Target, a bacterial Ig domain-containing protein from Brevibacterium: MRRSAVLVSHPILTHRAEAASKSCKVSMSNSKPRQYSNTTVKVSKVGSKAKVTTTAHYKTTKTKKSATASTKGTANLNYYISGATPGKKVKVTVTAKKGKTSWSCSTSFTPKRK

Starting binder, a nanobody (VHH): QVQLVETGGGSVQAGDSLTLSCAASERLDDFLNIGWYRQVPGKEREPVAALLVAFGDPNYADSVEGRFTISRDNAKNTMYLRMSSLKPEDTAVYYCAASDRGPREEDYAYWGQGTQVTVSS

Predicted starting complex, target first:
């Protein structure tokens, strides 16, 4: 039986680079929490069971928290807002990883005087 | 007042190598994503290489994969694009960029002024 070589044409891949990570979604349960209260970082659109890390960027310190995303790709991480400077925006960055896939996104909150 | 400044552009022959540098006025670890874009006059700007700072896993446009390498030196607040096996099609203005928001081009708030790379046959 003679076997012919079959040249399989591959579709031309797009020239656009994928970003280093995929976008996730994030919001704050309260974007203007009073000092000495809680607020929650609500993460979604990450991979099911992805390892999620949030970082709150305070004036002089960073506070990291981690959680495993639900099967629906969600995670909620609670932050206690101690004496953070009222009126100064605190950026909250999110990274997540599952296998070779990663996600990133960000939000912010601005503390209010108690 | 993040500032990004590219250097290292120039004219080279096809097959040559060239390394671009991008000095940042802030620590690279303060960004979520860093990367390189390029633009040919009259065309839309396109991504070339990107890096999620936390994990260090780069991603490349298909047209440059295997030829270009993004890297960084945190002590110097500098990222690099090493370009090898350059082709005339790589001729463009190259921009470094950084994001503290997310990974998409529209998330990149900080851009350099651009440096010209010209590759002659």
């Amino acid at each position: 039986m003679r076997r012919s070589a079959v040249l399989v044409s591959h579709p031309i891949l797009t020239h656009r680079a994928e970003a280093a990570s995929k976008s996730c979604k994030v919001s704050m349960s309260n974007s203007k929490p009073r000092q000495y209260s809680n607020t929650t970082v609500k993460v979604s659109k990450v991979g099911s069971k992805a390892k999620v890390t949030t970082t709150a960027h305070y004036k002089t310190t960073k506070t990291k928290k981690s959680a495993t995303a639900s099967t629906k790709g969600t995670a909620n991480l609670n932050y206690y807002i101690s004496g953070a400077t009222p009126g100064k925006k605190v950026k909250v960055t999110v990274t997540a990883k599952k296998g070779k896939t990663s996600w990133s996104c960000s939000t912010s909150f601005t503390p209010k005087r108690k | 007042q993040v500032q990004l400044v590219e250097t290292g552009g120039g004219s080279v022959q096809a097959g040559d190598s060239l390394t671009l540098s991008c000095a940042a006025s802030e620590r690279l670890d303060d960004f979520l994503n860093i990367g390189w874009y390029r633009q040919v006059p009259g065309k839309e700007r396109e991504p070339v290489a990107a890096l999620l700072v936390a994990f260090g896993d780069p991603n490349y446009a298909d047209s440059v994969e295997g030829r270009f390498t993004i890297s960084r030196d945190n002590a110097k607040n500098t990222m690099y694009l090493r370009m090898s096996s350059l082709k005339p099609e790589d001729t463009a203005v190259y921009y470094c960029a950084a994001s503290d928001r997310g990974p998409r081009e529209e998330d990149y708030a900080y851009w350099g002024q651009g440096t010209q790379v010209t590759v002659s046959s």

The site combines a target loop running from Arg16 to Ser23 with strand residues that include Lys62, Lys91, Thr95, Lys97 and Ser104 to Ser106. Numbering is sequential along each chain and follows no antibody scheme. Every structure and binding effect here is computed, not measured. Each step makes replacements in the parent, the best binder so far, and is compared with it.

## Step 1

Problem: What do p.Gly56Asp, p.Asp100Asn, p.Arg101Tyr and p.Arg104Asp together do to predicted affinity?

Solution: They lower it sharply, and no reliable complex emerges. In the parent's CDR3, Asp100 forms a salt bridge with target Lys91, while Arg101 and Arg104 hydrogen-bond to target Ser106 and Ser23. Neutral Asn cannot keep the salt bridge, but the cause is not isolated.

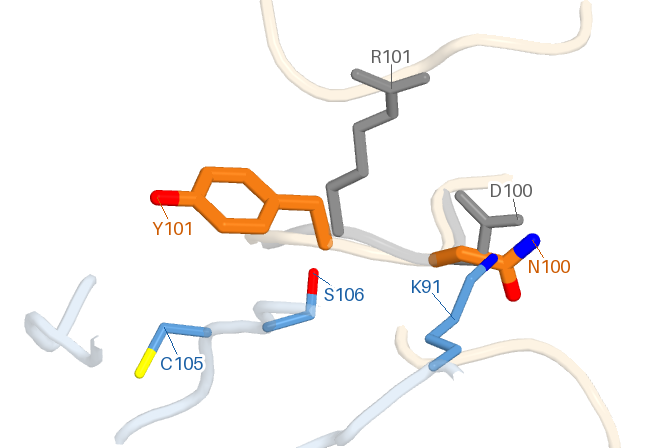
p.Arg101Tyr and p.Asp100Asn on the parent's pose near target Lys91 and Ser106, with old side chains gray, new ones orange and target residues blue. Throughout, dashed lines are the polar contacts of just the one model drawn; the text counts only contacts that most of the models share.

## Step 2

Problem: Would combining p.Leu32Ala, p.Leu51Phe, p.Ala54Val and p.Gly102Ala give a better predicted binder?

Solution: No, a much worse one, with no dependable pose. The parent's CDR1 Leu32 rests against target Ser104 and Cys105, and the other replaced residues only graze the target. Shrinking Leu32 while enlarging those may spoil the fit.

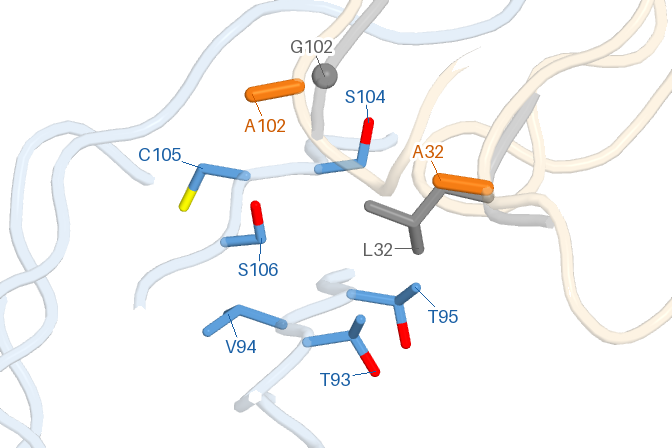
p.Leu32Ala and p.Gly102Ala on the parent's pose near target Ser104 and Cys105.

## Step 3

Problem: If p.Leu32Glu, p.Phe55Val, p.Arg101Ser and p.Gly102Ala were made, would predicted binding suffer?

Solution: Yes, severely, leaving the pose uncertain. The parent's CDR2 Phe55 lies across target Thr95, Ala96, Lys97 and Ser102. Val offers less surface and Glu32 puts charge at a packing position, so either could contribute.

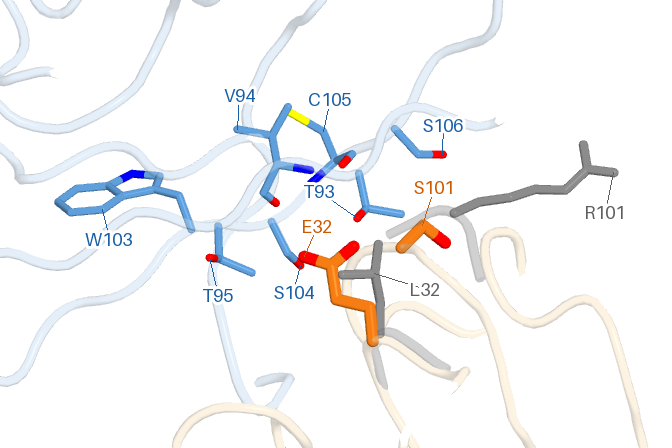
p.Leu32Glu and p.Arg101Ser on the parent's pose near target Ser104, Cys105 and Ser106.

## Step 4

Problem: If you tried p.Arg27Val, p.Leu51Ser, p.Asp57Ile and p.Gly102Ile, what would you expect for binding?

Solution: A steep predicted decline, without a credible pose. Binder Ile57 cannot reproduce Asp57's salt bridge to target Lys97, and Ile102 adds branched bulk close to the target strand. Their effects cannot be separated.

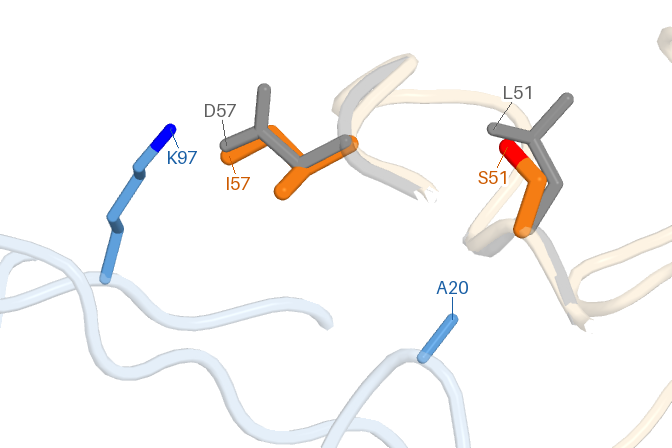
p.Asp57Ile and p.Leu51Ser on the parent's pose near target Lys97 and Ala20.

## Step 5

Problem: Is the p.Asn59Leu variant predicted to bind less well than the parent?

Solution: Yes, less well. CDR2 Asn59 hydrogen-bonds to the backbone of target Glu18 and Ala19. Leu instead leans on target Ala19, Ala20 and Ser21, and neighboring contacts shift. A bulky nonpolar group seems ill-suited to this exposed backbone.

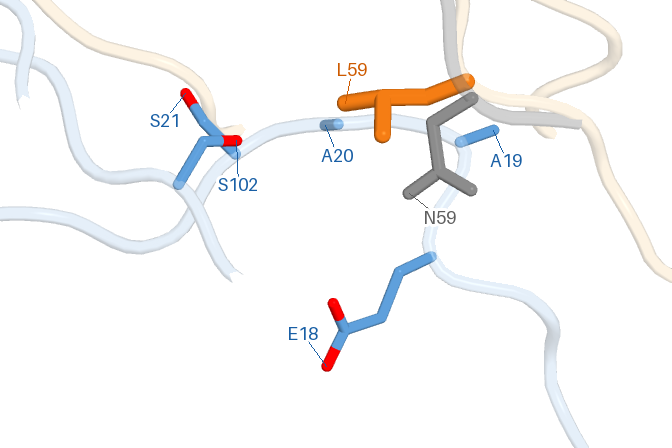
p.Asn59Leu near target Glu18 to Ser21, with the parent laid onto the new pose.

## Step 6

Problem: How do p.Gly56Asp, p.Asp100Asn, p.Arg101Asp and p.Pro103Asp together affect predicted affinity?

Solution: They lower it greatly, and the binder finds no convincing placement. The set alters the CDR3 residues meeting target Lys91, Ser106 and the loop around Lys22. Adding acids does not by itself appear to satisfy this lysine-rich site.

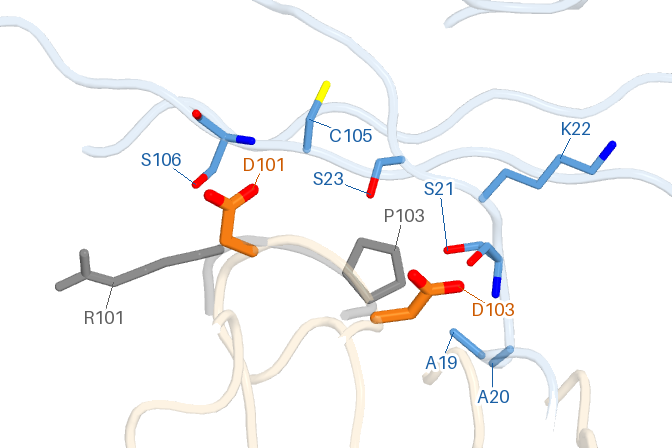
p.Pro103Asp and p.Arg101Asp on the parent's pose near target Ser21, Lys22 and Ser106.

## Step 7

Problem: Would ordering p.Pro103Asp alone give a better binder?

Solution: No, the prediction is far worse, with no trustworthy pose. Binder Pro103 nestles against target Ala19, Ser21, Lys22 and Ser23. Its ring probably supplies both a snug nonpolar surface and loop rigidity, which Asp lacks. This replacement could account for step 6 unaided.

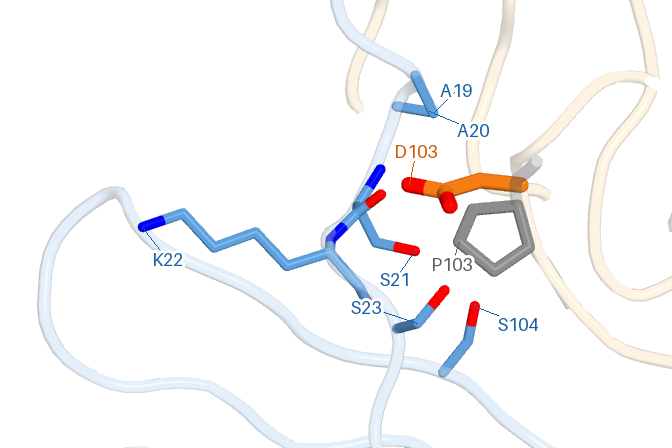
p.Pro103Asp on the parent's pose near target Ala19, Ser21, Lys22 and Ser23.

## Step 8

Problem: Would predicted binding suffer with p.Leu51Ile, p.Ala54Pro, p.Gly102Lys and p.Glu105Asp?

Solution: Yes, badly, and the pose becomes unreliable. None of the replaced residues has more than a glancing contact, so lost interactions explain little. Binder Pro54 might distort CDR2, or Lys102 might crowd the target strand.

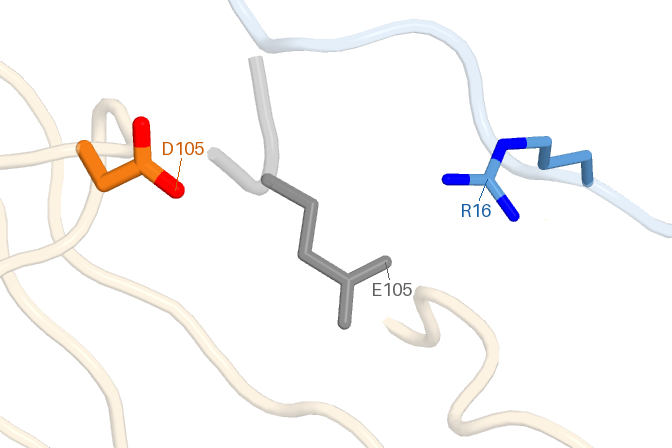
p.Glu105Asp on the parent's pose near target Arg16.

## Step 9

Problem: What outcome would you anticipate from p.Asn33His, p.Ala54Val, p.Asp57Ile and p.Arg101Asp?

Solution: A decline in predicted binding. Binder His33 keeps the hydrogen bond to target Ser104, Asp101 still bonds to target Ser106, and Val54 gains packing against target Thr95. However, Ile57 forfeits the salt bridge to target Lys97, and binder Leu32 and Leu52 lose packing. The missing charge pair is a plausible but unproven cause.

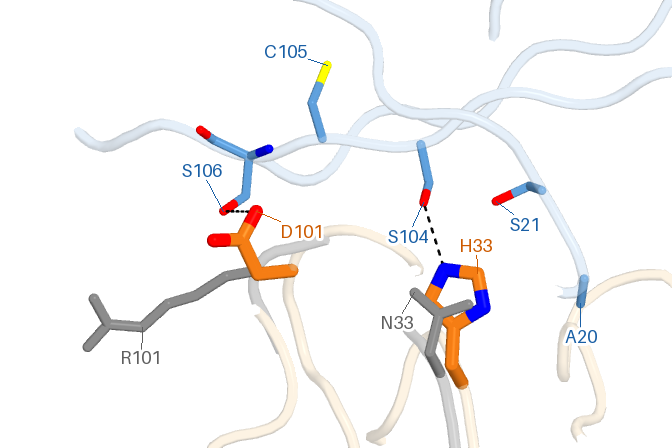
p.Arg101Asp and p.Asn33His near target Ser104 and Ser106.

## Step 10

Problem: Does the p.Leu52Tyr variant bind less well than the parent in the prediction?

Solution: Yes, far less well, and no firm pose remains. CDR2 Leu52 sits against target Ala20 and Ser21, where there is probably too little room for an aromatic ring.

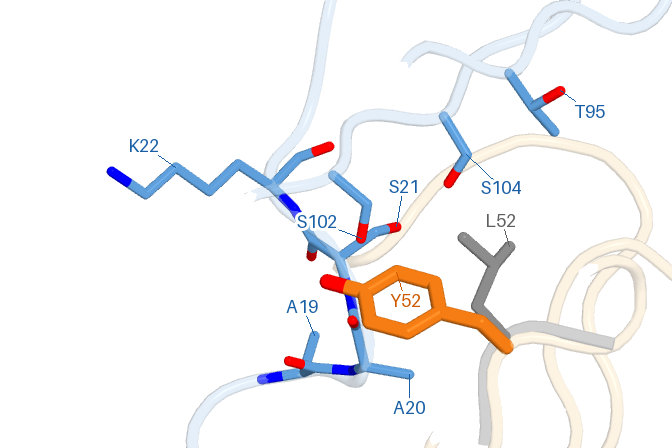
p.Leu52Tyr on the parent's pose near target Ala20, Ser21 and Ser104.

## Step 11

Problem: What does p.Arg104Tyr do to predicted affinity?

Solution: It raises it greatly, and this variant becomes the parent. CDR3 Arg104 offers only a hydrogen bond to target Ser23. Tyr bonds to that residue's backbone and also packs against target Arg16, Ala19, Lys22 and Ser23. The ring likely fills this loop better while removing a positive charge from basic surroundings.

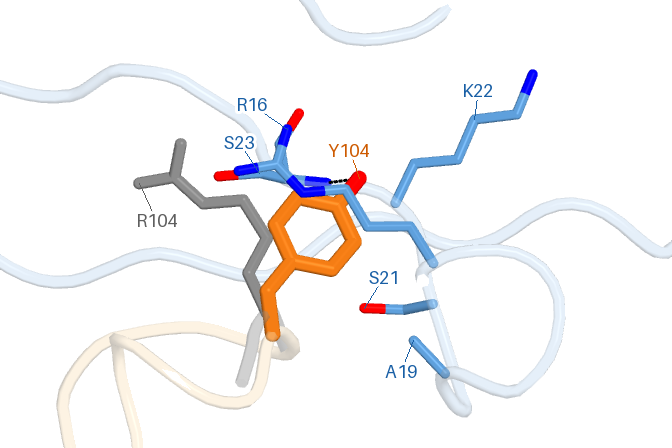
p.Arg104Tyr near target Arg16, Ala19, Lys22 and Ser23.

## Step 12

Problem: Would ordering p.Asn33His give a better predicted binder?

Solution: No, a roughly equivalent one, so the parent stays. Both Asn and His at this CDR1 position hydrogen-bond to target Ser104, apparently doing the same job.

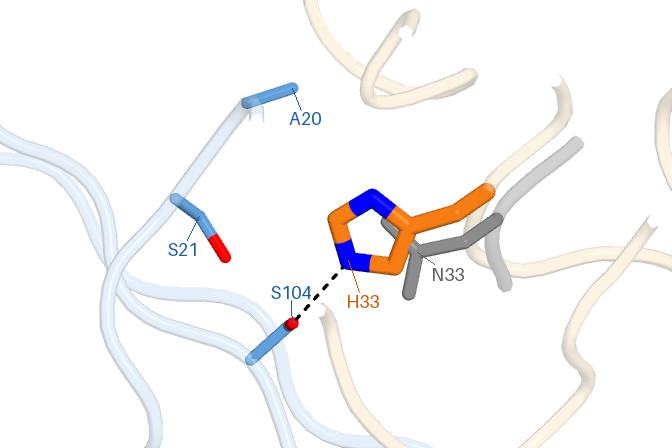
p.Asn33His near target Ser21 and Ser104.

## Step 13

Problem: If p.Asp29Asn were made, would predicted binding suffer?

Solution: No, it would hold about steady, and the replacement is not kept. CDR1 Asp29 only brushes target His57 and Lys62. Asn29 hydrogen-bonds to that lysine through its backbone, but this peripheral contact seems to count for little.

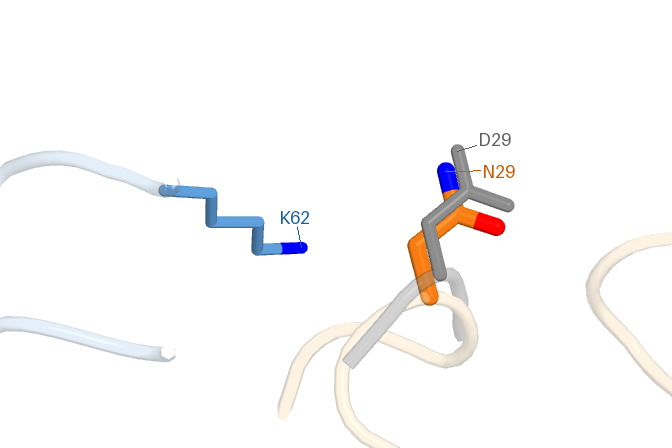
p.Asp29Asn near target Lys62.

## Step 14

Problem: If you tried p.Leu52Ala, what would you anticipate for binding?

Solution: A predicted improvement, making this the new parent. Binder Leu52 by now merely skims the target, whereas Ala packs against target Ala20. Binder Asn33 gains a hydrogen bond to target Ser21, although Arg101 loses its bonds to target Ser106. Together with step 10, this suggests that a small side chain lets the target loop settle closer.

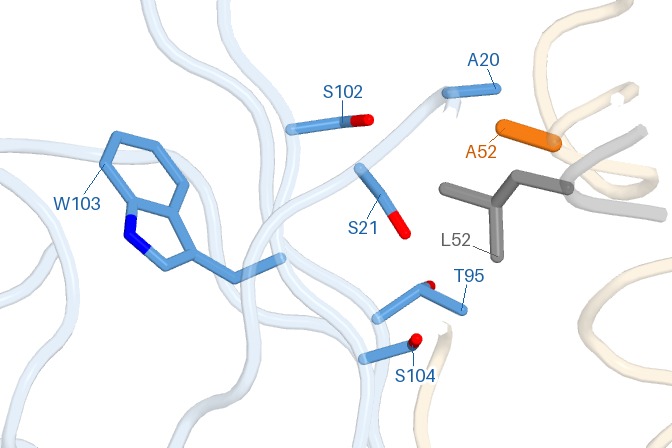
p.Leu52Ala near target Ala20, Ser21 and Ser104.

## Step 15

Problem: Is the p.Arg101Thr variant predicted to bind less well than the parent?

Solution: No, about as well, and the parent is unchanged. Binder Arg101 lies near the like charge of target Lys91. Thr removes that pairing and restores a backbone hydrogen bond with target Ser106, yet these favorable-looking changes bring no clear gain.

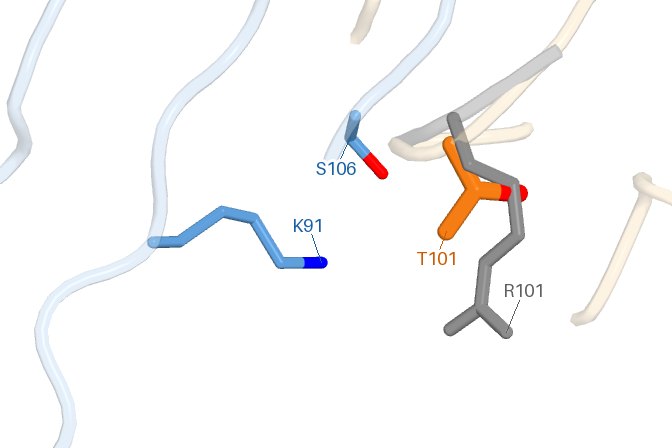
p.Arg101Thr near target Lys91 and Ser106.

## Step 16

Problem: What do p.Asn33His, p.Asn59Gly, p.Arg101Thr and p.Glu105Arg together do to predicted affinity?

Solution: They raise it, and all are carried forward. Binder His33 packs against target Ser21 and keeps the bond to target Ser104, while Thr101 pairs with target Ser106. Gly59 gives up Asn's hydrogen bonds to the target loop, and Arg105 just reaches target Arg16. The His and Thr replacements were each neutral alone, so the gain may come from the others or from the combination.

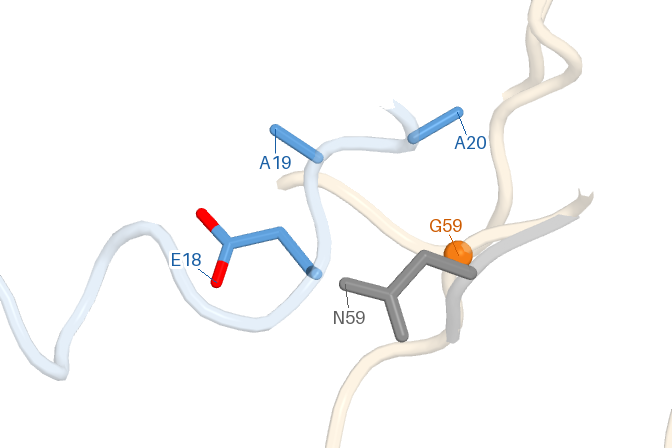
p.Asn59Gly near target Glu18, Ala19 and Ala20, with the parent laid onto the new pose.

## Step 17

Problem: Would ordering p.Phe55Asn give a better predicted binder?

Solution: No, a much worse one, lacking a reliable pose. Binder Phe55 covers target Thr95, Ala96, Lys97 and Ser102. Small, polar Asn presumably cannot replace that broad contact, which also fits the result with Val in step 3.

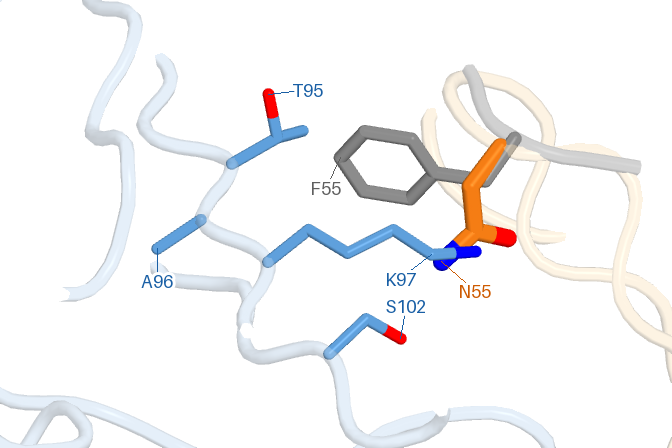
p.Phe55Asn on the parent's pose near target Thr95, Ala96, Lys97 and Ser102.

## Step 18

Problem: If p.Gly102Leu were made, would predicted binding suffer?

Solution: Yes, heavily, with no dependable complex. Binder Gly102 makes only faint contact with target Ser104, but may sit where a side chain cannot fit, or allow a turn that CDR3 needs. Earlier variants carrying Ala, Ile or Lys here, among other replacements, also lost their poses.

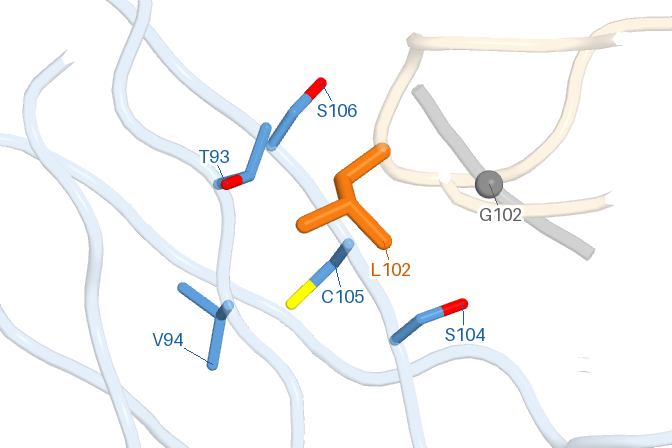
p.Gly102Leu on the parent's pose near target Ser104, Cys105 and Ser106.

## Step 19

Problem: What would you expect from p.Leu32Val, p.Leu51Val, p.Tyr104Met and p.Arg105Tyr?

Solution: A large predicted decline, with the pose in doubt. The parent's Leu32 now rests on target Thr93, and its Tyr104 fills the loop around target Lys22. Met lacks Tyr's ring and hydroxyl, making it a likely culprit, though it is not tested alone.

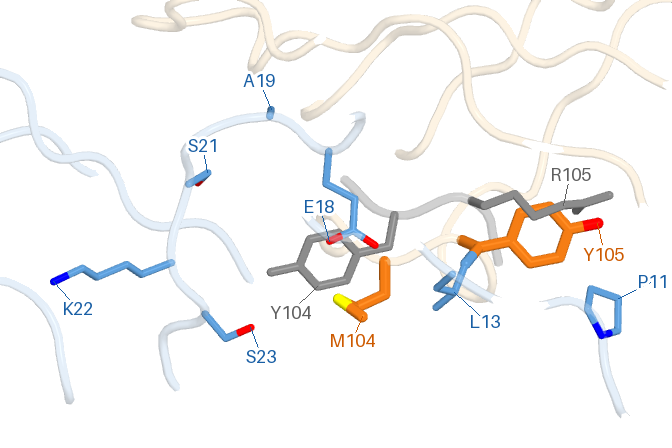
p.Tyr104Met and p.Arg105Tyr on the parent's pose near target Ala19, Lys22 and Ser23.

## What the target wants

The best design, from step 16, carries p.Asn33His, p.Leu52Ala, p.Asn59Gly, p.Arg101Thr, p.Arg104Tyr and p.Glu105Arg. It has a confidently modelled interface and is predicted to bind far better than the start.

Final binder: QVQLVETGGGSVQAGDSLTLSCAASERLDDFLHIGWYRQVPGKEREPVAALAVAFGDPGYADSVEGRFTISRDNAKNTMYLRMSSLKPEDTAVYYCAASDTGPYREDYAYWGQGTQVTVSS

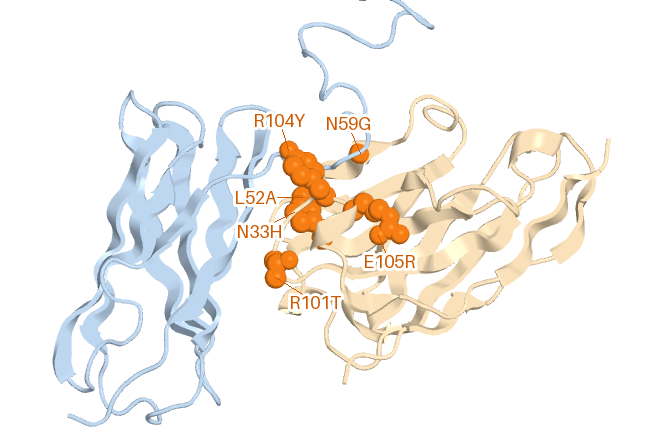
The final complex, with the target pale blue, the binder pale orange and side chains that differ from the start as orange spheres.

The predictions favor rings at the main packing positions: binder Phe55 over target Thr95 to Lys97, and binder Pro103 and Tyr104 against the target loop ending at Ser23. They favor small residues where space seems tight, namely binder Ala52 and Gly102. Binder position 33 accepts Asn or His for bonding to target Ser104, while position 101 meets target Ser106 mainly through backbone and accepts Arg or Thr.

In the final model, binder Asp30, Asp57, Asp100 and Glu106 form salt bridges with target Lys62, Lys97, Lys91 and Arg16, respectively. These look worth keeping, although none is tested alone. The predictions argue against bulk at binder positions 52 and 102, Leu at 59, and trading the rings at 55 or 103 for small polar or acidic side chains.